# Side-chain swaps in a nanobody against L-rhamnose mutarotase

The starting design was a nanobody (VHH) set against a patch of helices and loops on L-rhamnose mutarotase from Actinomycetes. Every structure and binding effect described here was predicted by computer, not measured.

Target sequence: MPDPRDDRSETLAWRTRLLPGMEQEYTRVHRRIPEPVADALRAAGVVRWRIWRDGITLFHAIETTDGMAEMGRRMALRGAVDPEWDELIATMVDAAEGSYGSLPLVWGMDARRQFDGGSTAGSD

Starting nanobody: QLQLVESGGGLVQAGGSLRLSCTASGSVKNEGWFRQGPGKEREFVAVIPVESGSTYYVDSVKGRFTISRDNAKNTLYLQMNSLKSEDTAVYYCAARSRRDPTRAYWGKGTRVTVSS

The predicted pose of the binder on its target:
């Protein structure tokens, strides 16, 4: 009988959007983010975070120990780690309603089985 | 709705200088300049986040271009020195409204042509 907490890491697919023209600069500054920011993300529970870019659309795969809600809560309690970095990123991303959101999982597999989006659920 | 109006574009010889202006109709933050050259996609040039006042430039313009702001006139500037033919583009001003900072607004652009 699987315990829901037996799968301690959670993976979320997330979509965000850049302002047109920020594609190359966003990529450049993400070659290495400020180490204190990376450290704060790890402390908040980030196990792995990868970003792909297609034009101005960014696709994130984020694996966390306790879920995105808890990671977000921990980051908020900690407060701003690098305000200058935060402000720079804010100049690059499109935060308009509809420009970001989680992506529902449709299908997956691992070495043992296949599963649909309902059994390993992308959250809304 | 926030309106942004660019001016100051024109024809200039390589090595010359030009100053672009962008006047906003309302309170703004995170103002920047972008450009789109012939046959190219729009690219970032410079940004000045209003809160910190730090300036950021694309590498190809560092040391030649200076972004600045006159708060009393609600006007963003781009001083372009040592111009090169590669700087030929339509230059766009972009900003966010302080009232609705999630939405970016764009000007219609001002053309800069750098001749040999």
């Amino acid at each position: 009988m699987p315990d829901p907490r037996d799968d301690r890491s959670e993976t979320l697919a997330w979509r965000t959007r850049l302002l047109p023209g920020m594609e190359q600069e966003y990529t450049r500054v993400h070659r290495r983010i400020p180490e204190p920011v990376a450290d704060a993300l790890r402390a908040a529970g980030v196990v792995r975070w990868r970003i792909w870019r297609d034009g101005i659309t960014l696709f994130h795969a984020i694996e966390t120990t306790d879920g995105m809600a808890e990671m977000g809560r921990r980051m908020a309690l900690r407060g701003a780690v690098d305000p200058e970095w935060d402000e720079l990123i804010a100049t690059m991303v499109d935060a308009a309603e509809g420009s970001y959101g989680s992506l529902p999982l449709v299908w997956g597999m691992d070495a043992r089985r296949q599963f649909d989006g309902g059994s390993t659920a992308g959250s809304d | 709705q926030l309106q942004l109006v660019e001016s100051g574009g024109g024809l200039v010889q390589a090595g010359g200088s030009l100053r672009l202006s962008c006047t906003a109709s309302g309170s703004v933050k995170n103002e920047g300049w972008f450009r789109q050259g012939p046959g190219k996609e729009r690219e970032f040039v410079a940004v000045i986040p209003v809160e910190s006042g730090s300036t950021y430039y694309v590498d190809s313009v560092k040391g030649r271009f200076t972004i600045s702001r006159d708060n009393a006139k609600n006007t963003l500037y781009l001083q372009m020195n040592s111009l090169k033919s590669e700087d030929t583009a339509v230059y766009y001003c972009a900003a966010r409204s302080r009232r609705d900072p999630t939405r970016a607004y764009w000007g219609k652009g001002t053309r800069v042509t750098v001749s040999s």

Numbering is sequential along each chain, with no antibody scheme. The nanobody's framework residues Phe34 and Phe44 lay against the target's Gly21 and Met22. Its CDR2 region faced the helical stretch carrying target Glu84, Glu87, Leu88 and Thr91, while CDR3 reached target Leu19, Ala90 and the loop from Val93 to Ala96. A script chose the swaps, making each on the best design so far.

## S52R

The CDR2 swap S52R was disfavored by the calculation. Ser52 had hydrogen-bonded to target Glu87, partly through backbone, and the mutant could not be placed reliably. Arginine beside glutamate looks attractive, but this spot may need a small polar group.

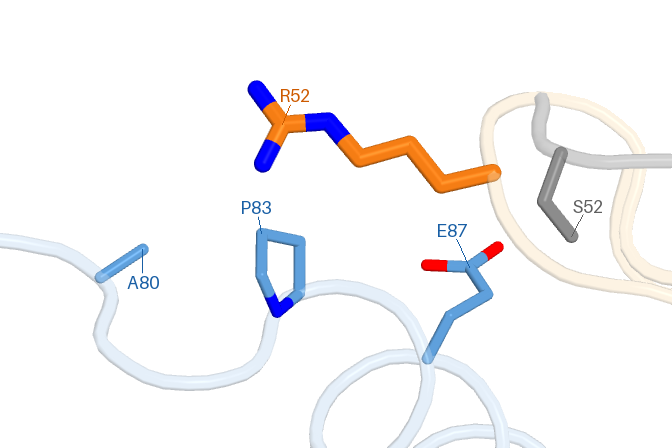
S52R near target Ala80, Pro83 and Glu87, with the old side chain gray, the new one orange and target residues blue. Dashes in these pictures mark polar contacts in a single prediction; some don't hold up in repeat predictions, and the text doesn't count them.

## R99E

Reversing a CDR3 charge with R99E left predicted affinity essentially unchanged. Neither side chain made lasting contact with the target, which probably explains the indifference. Arg99 stayed.

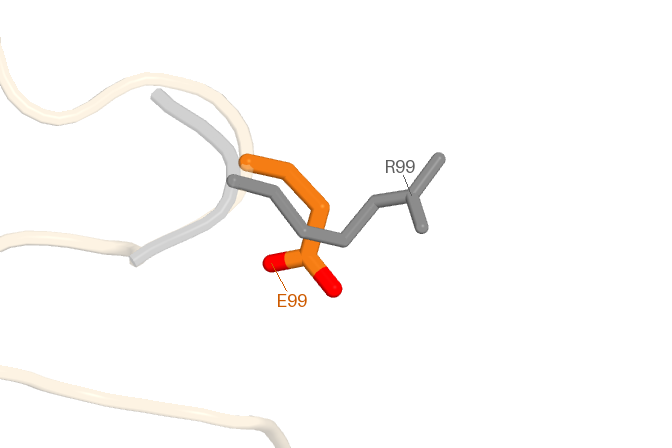
R99E, with no target residue close enough to be drawn.

## R96D

R96D, also in CDR3, was expected to reduce affinity sharply. Arg96 had hydrogen-bonded to the backbone of target Ala90 and Val93, where a helix gives way to a loop. Aspartate is much shorter and cannot donate to backbone carbonyls, a plausible reason why no dependable complex emerged.

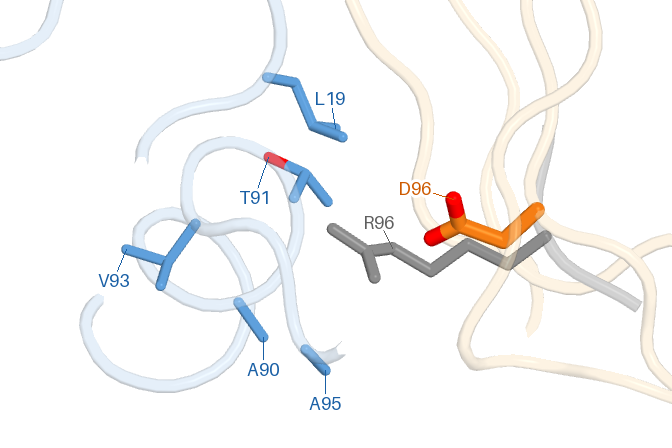
R96D with target Leu19, Ala90, Thr91, Val93 and Ala95.

## V50R

In CDR2, V50R was predicted to boost binding. Valine had only grazed target Glu87, whereas arginine lay against it and formed a salt bridge.

Elsewhere, binder Tyr56 gained hydrogen bonds to target Glu25 and Arg28 and packed against Glu25, and binder Glu41 was no longer near the like charge of target Glu23. Binder Glu51 and Ser52 lost their backbone hydrogen bonds to Glu87. The benefit may have come from the charge pair, the wider adjustment or both. This mutant became the best design so far.

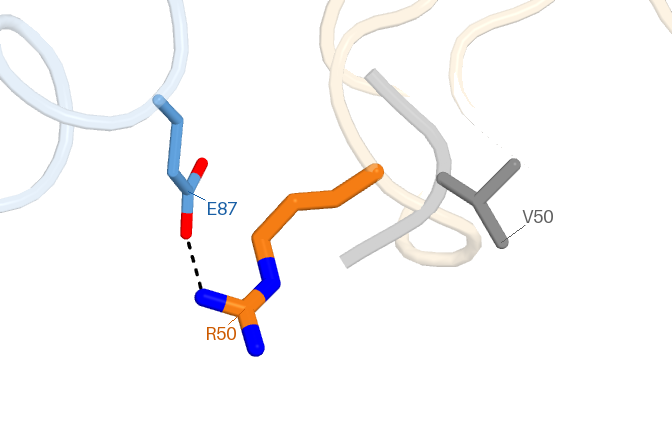
V50R with target Glu87.

## N30H

The calculation strongly disfavored N30H in CDR1. Asn30 had rested on target Thr91, and with histidine the nanobody's placement became uncertain. The ring may have been a poor match for a space that suited asparagine.

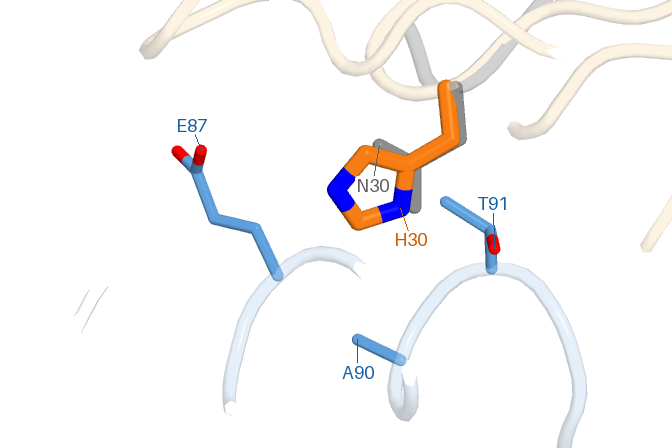
N30H with target Glu87, Ala90 and Thr91.

## A104V

A104V, late in CDR3, made little difference to predicted binding. Valine touched target Leu19 as alanine had, while binder Thr102 lost its backbone hydrogen bond with target Ala96. The extra nonpolar bulk brought no evident net gain, and Ala104 was retained.

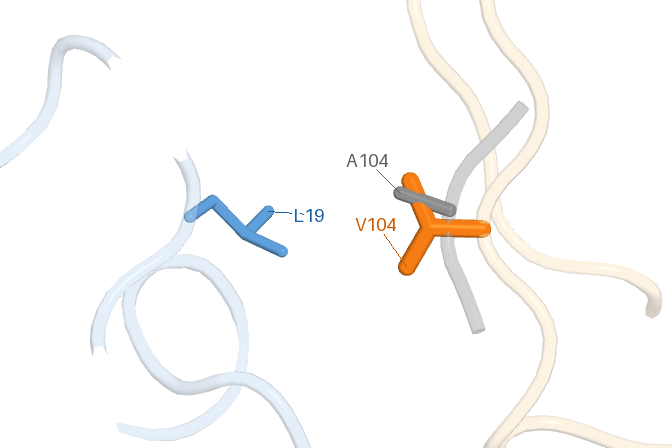
A104V with target Leu19.

## R96G

Removing a side chain with R96G was predicted to diminish binding greatly. Glycine had nothing to replace arginine's reach to the backbone of target Ala90 and Val93, and no trustworthy arrangement was found. Since neutral glycine and acidic aspartate both fared badly, losing arginine was probably the main problem in each.

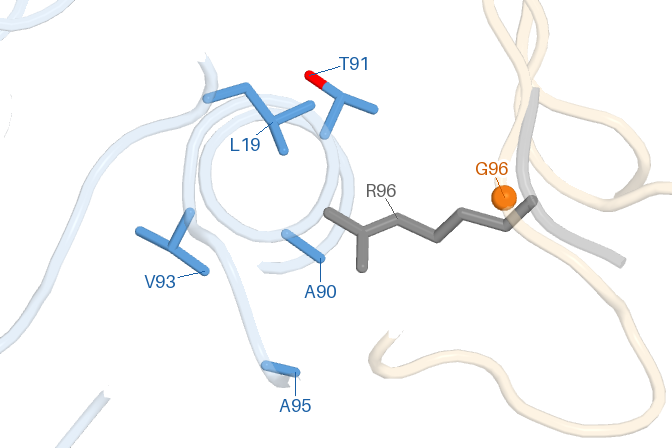
R96G laid onto the earlier design's pose, with target Leu19, Ala90, Thr91, Val93 and Ala95.

## P49M

The CDR2 swap P49M was expected to enhance affinity. Proline had contacted target Glu87 and Thr91. Methionine kept both and also reached Leu88, suggesting that its flexible, nonpolar chain covered the helix surface more fully.

Binder Arg50 gave up its salt bridge and packing with target Glu87, but both it and binder Glu51 gained backbone hydrogen bonds to that residue. Binder Glu41 again lay near target Glu23. The design thus advanced even without the salt bridge, and Met49 was carried forward alongside Arg50.

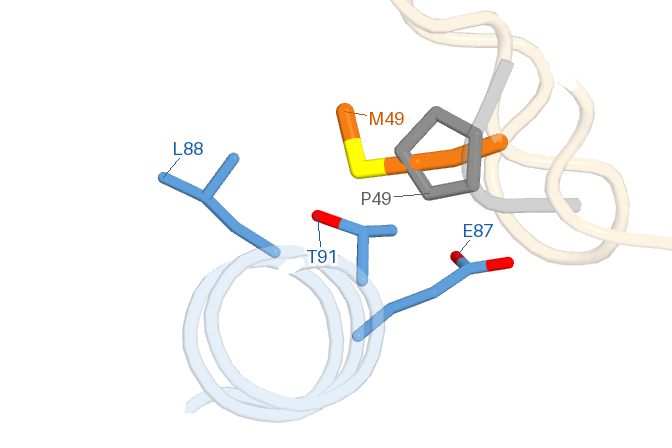
P49M with target Glu87, Leu88 and Thr91.

## N30T

With N30T, binding was predicted to diminish. Threonine only brushed target Thr91, where asparagine had sat snugly. Binder Arg50 also lost its backbone hydrogen bond to target Glu87, and binder Glu51 stopped packing there while its negative charge came close. The CDR1 swap seems to have unsettled CDR2.

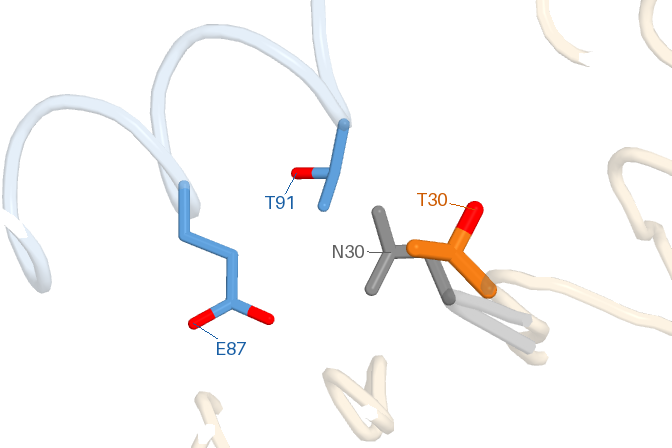
N30T with target Glu87 and Thr91.

## V47N

V47N, at the approach to CDR2, was heavily disfavored by the calculation. Asparagine replaced valine's packing on target Thr91 with a hydrogen bond. Packing was also lost between binder Glu51 and target Glu87, and between binder Tyr56 and target Glu25. The new bond probably could not repay the lost fit and the cost of taking an amide out of water.

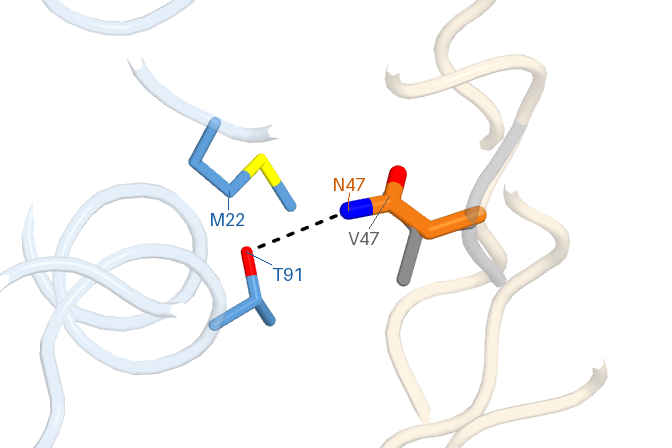
V47N with target Met22 and Thr91.

## Y56R

Just past CDR2, Y56R was expected to reduce affinity. Tyrosine had hydrogen-bonded to target Glu25 and Arg28 while lying against Glu25, Val29 and Leu88. Arginine kept the Leu88 contact and formed a salt bridge with Glu25, but put a positive charge near Arg28. This patch of mixed charge appears to suit a neutral, polar ring better.

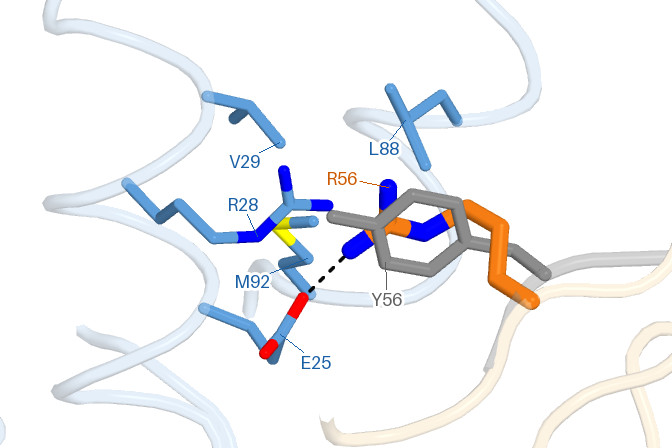
Y56R with target Glu25, Arg28, Val29, Leu88 and Met92.

## N30D

N30D was predicted to diminish binding severely. Aspartate preserved the contact with target Thr91 but brought a negative charge near target Glu87. Binder Arg50 lost its backbone hydrogen bond to Glu87, binder Glu51 its packing there, and binder Thr102 its backbone bond with target Ala96.

Because aspartate is nearly the same shape as asparagine, repulsion is a likely cause. Taken with histidine and threonine, it suggests that both shape and charge mattered here.

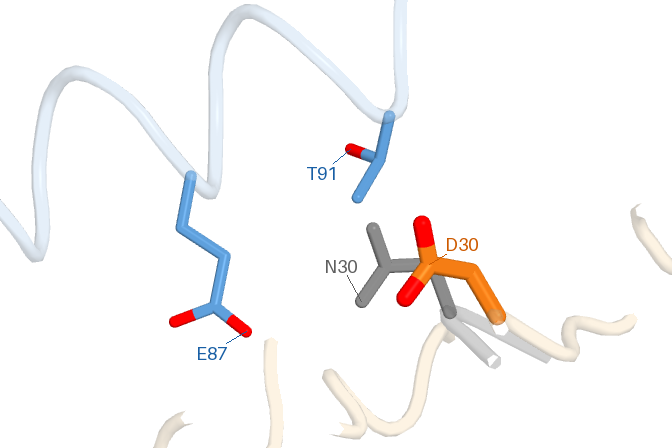
N30D with target Glu87 and Thr91.

## T102I

The calculation disfavored T102I in CDR3. In the best design so far, Thr102 paired backbone to backbone with target Ala95 and Ala96 and leaned on Ala95. Isoleucine kept the packing but lost the hydrogen bonds, perhaps because a larger, nonpolar side chain suited this loop less well.

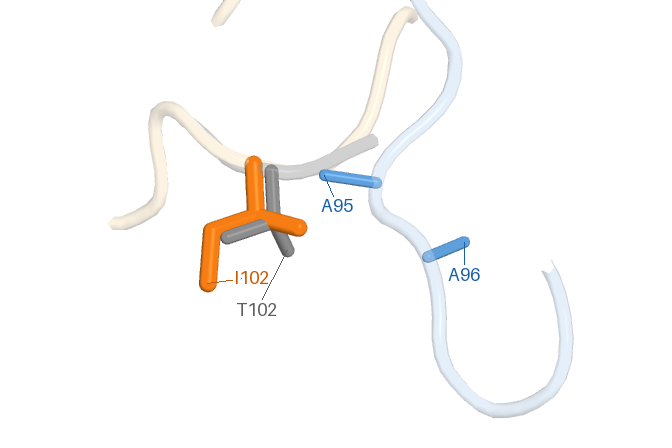
T102I with target Ala95 and Ala96.

## T102W

At the same position, T102W was expected to reduce affinity. Tryptophan retained the backbone pairing with target Ala95 and Ala96 as well as the packing, so the contacts do not explain the result. Lost hydrogen bonds therefore cannot be the whole story at this position.

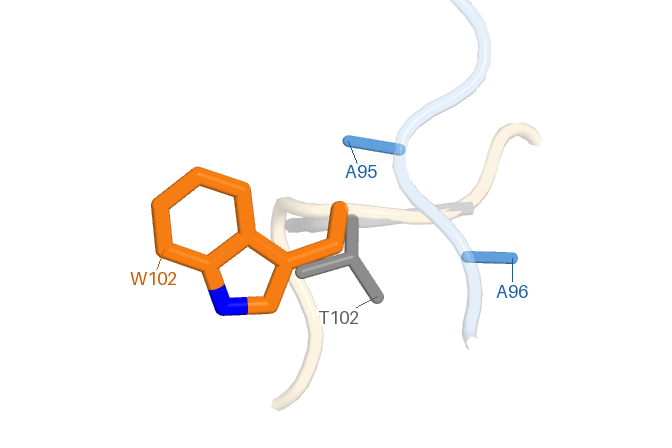
T102W with target Ala95 and Ala96.

## Y56F

Deleting a hydroxyl with Y56F was predicted to diminish binding steeply. Phenylalanine cannot make tyrosine's hydrogen bonds to target Glu25 and Arg28, and the mutant found no convincing position on the target. Arginine, which still bonded to Glu25, had cost less, so a polar link here may have mattered more than the ring alone.

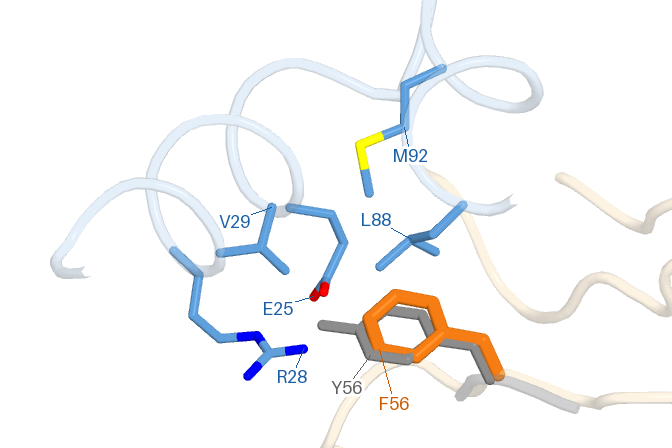
Y56F with target Glu25, Arg28, Val29, Leu88 and Met92.

## M49S

M49S was strongly disfavored by the calculation. Methionine had spanned target Glu87, Leu88 and Thr91, whereas the serine complex was too uncertain to interpret. A short polar side chain presumably left that surface poorly covered.

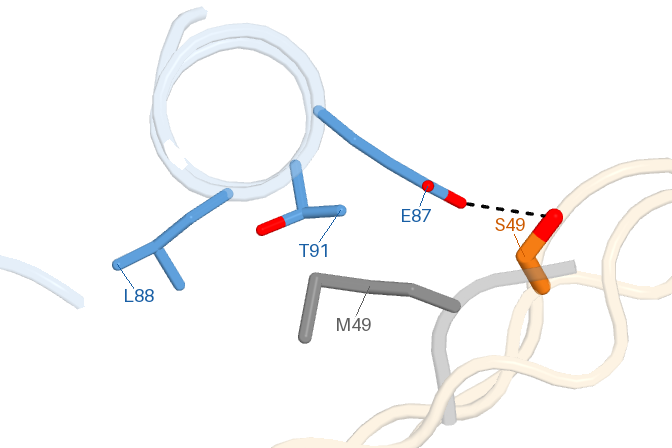
M49S with target Glu87, Leu88 and Thr91.

## M49R

M49R was expected to reduce affinity by a wide margin. No reliable binding geometry emerged, although arginine is long and target Glu87 offered an opposite charge. Together with serine, this suggests that methionine's nonpolar character mattered as well as its reach toward target Leu88.

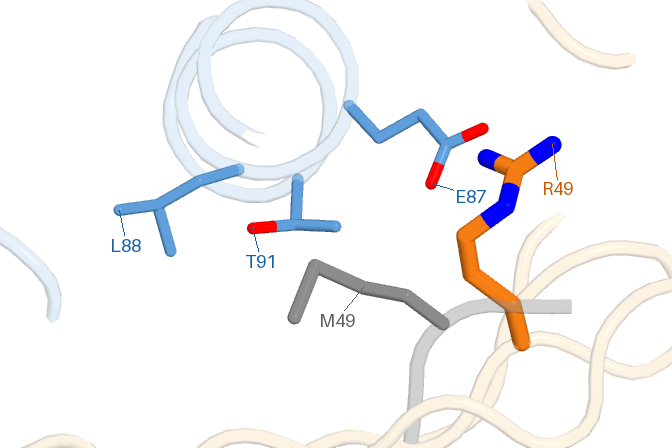
M49R with target Glu87, Leu88 and Thr91.

## The resulting design and what the target wants

The best design overall carried V50R and P49M. The calculation favored it greatly over the start, though its predicted interface was only moderately confident.

Final nanobody: QLQLVESGGGLVQAGGSLRLSCTASGSVKNEGWFRQGPGKEREFVAVIMRESGSTYYVDSVKGRFTISRDNAKNTLYLQMNSLKSEDTAVYYCAARSRRDPTRAYWGKGTRVTVSS

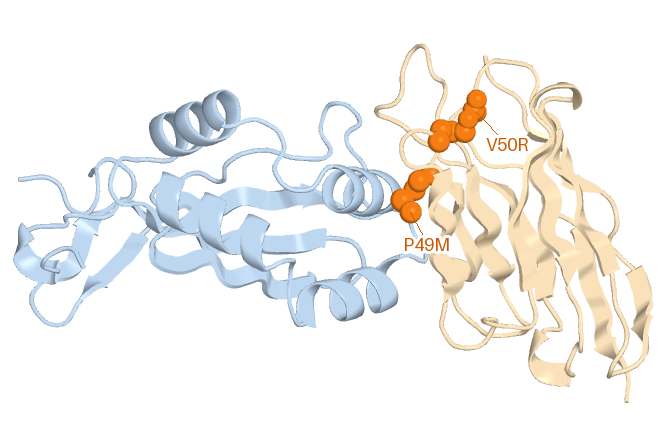
The whole final complex, with the target pale blue, the binder pale orange and the side chains changed by V50R and P49M as orange spheres.

The predictions favor nonpolar cover for the target helix bearing Leu88 and Thr91, supplied by binder Val47 and Met49, with neutral Asn30 alongside. Around target Glu87 they favor hydrogen bonds from binder positions 50 to 52, with arginine over valine at 50 and small, polar serine at 52.

On either side, they favor binder Tyr56, whose hydroxyl can link target Glu25 and Arg28, and binder Arg96, a long donor to the target backbone. Threonine was preferred at binder position 102, beside target Ala95 and Ala96. Binder Phe34, Phe44 and Ser54 also sat in the interface but were never varied, while positions 99 and 104 tolerated the swaps tried.

The predictions argue against polar replacements at binder positions 47 and 49, an acid or a different shape at 30, added bulk at 52 or 102, and losing Arg96 or the Tyr56 hydroxyl. Although the site is acidic, they favored a new arginine only where it replaced a side chain that had been making little contact.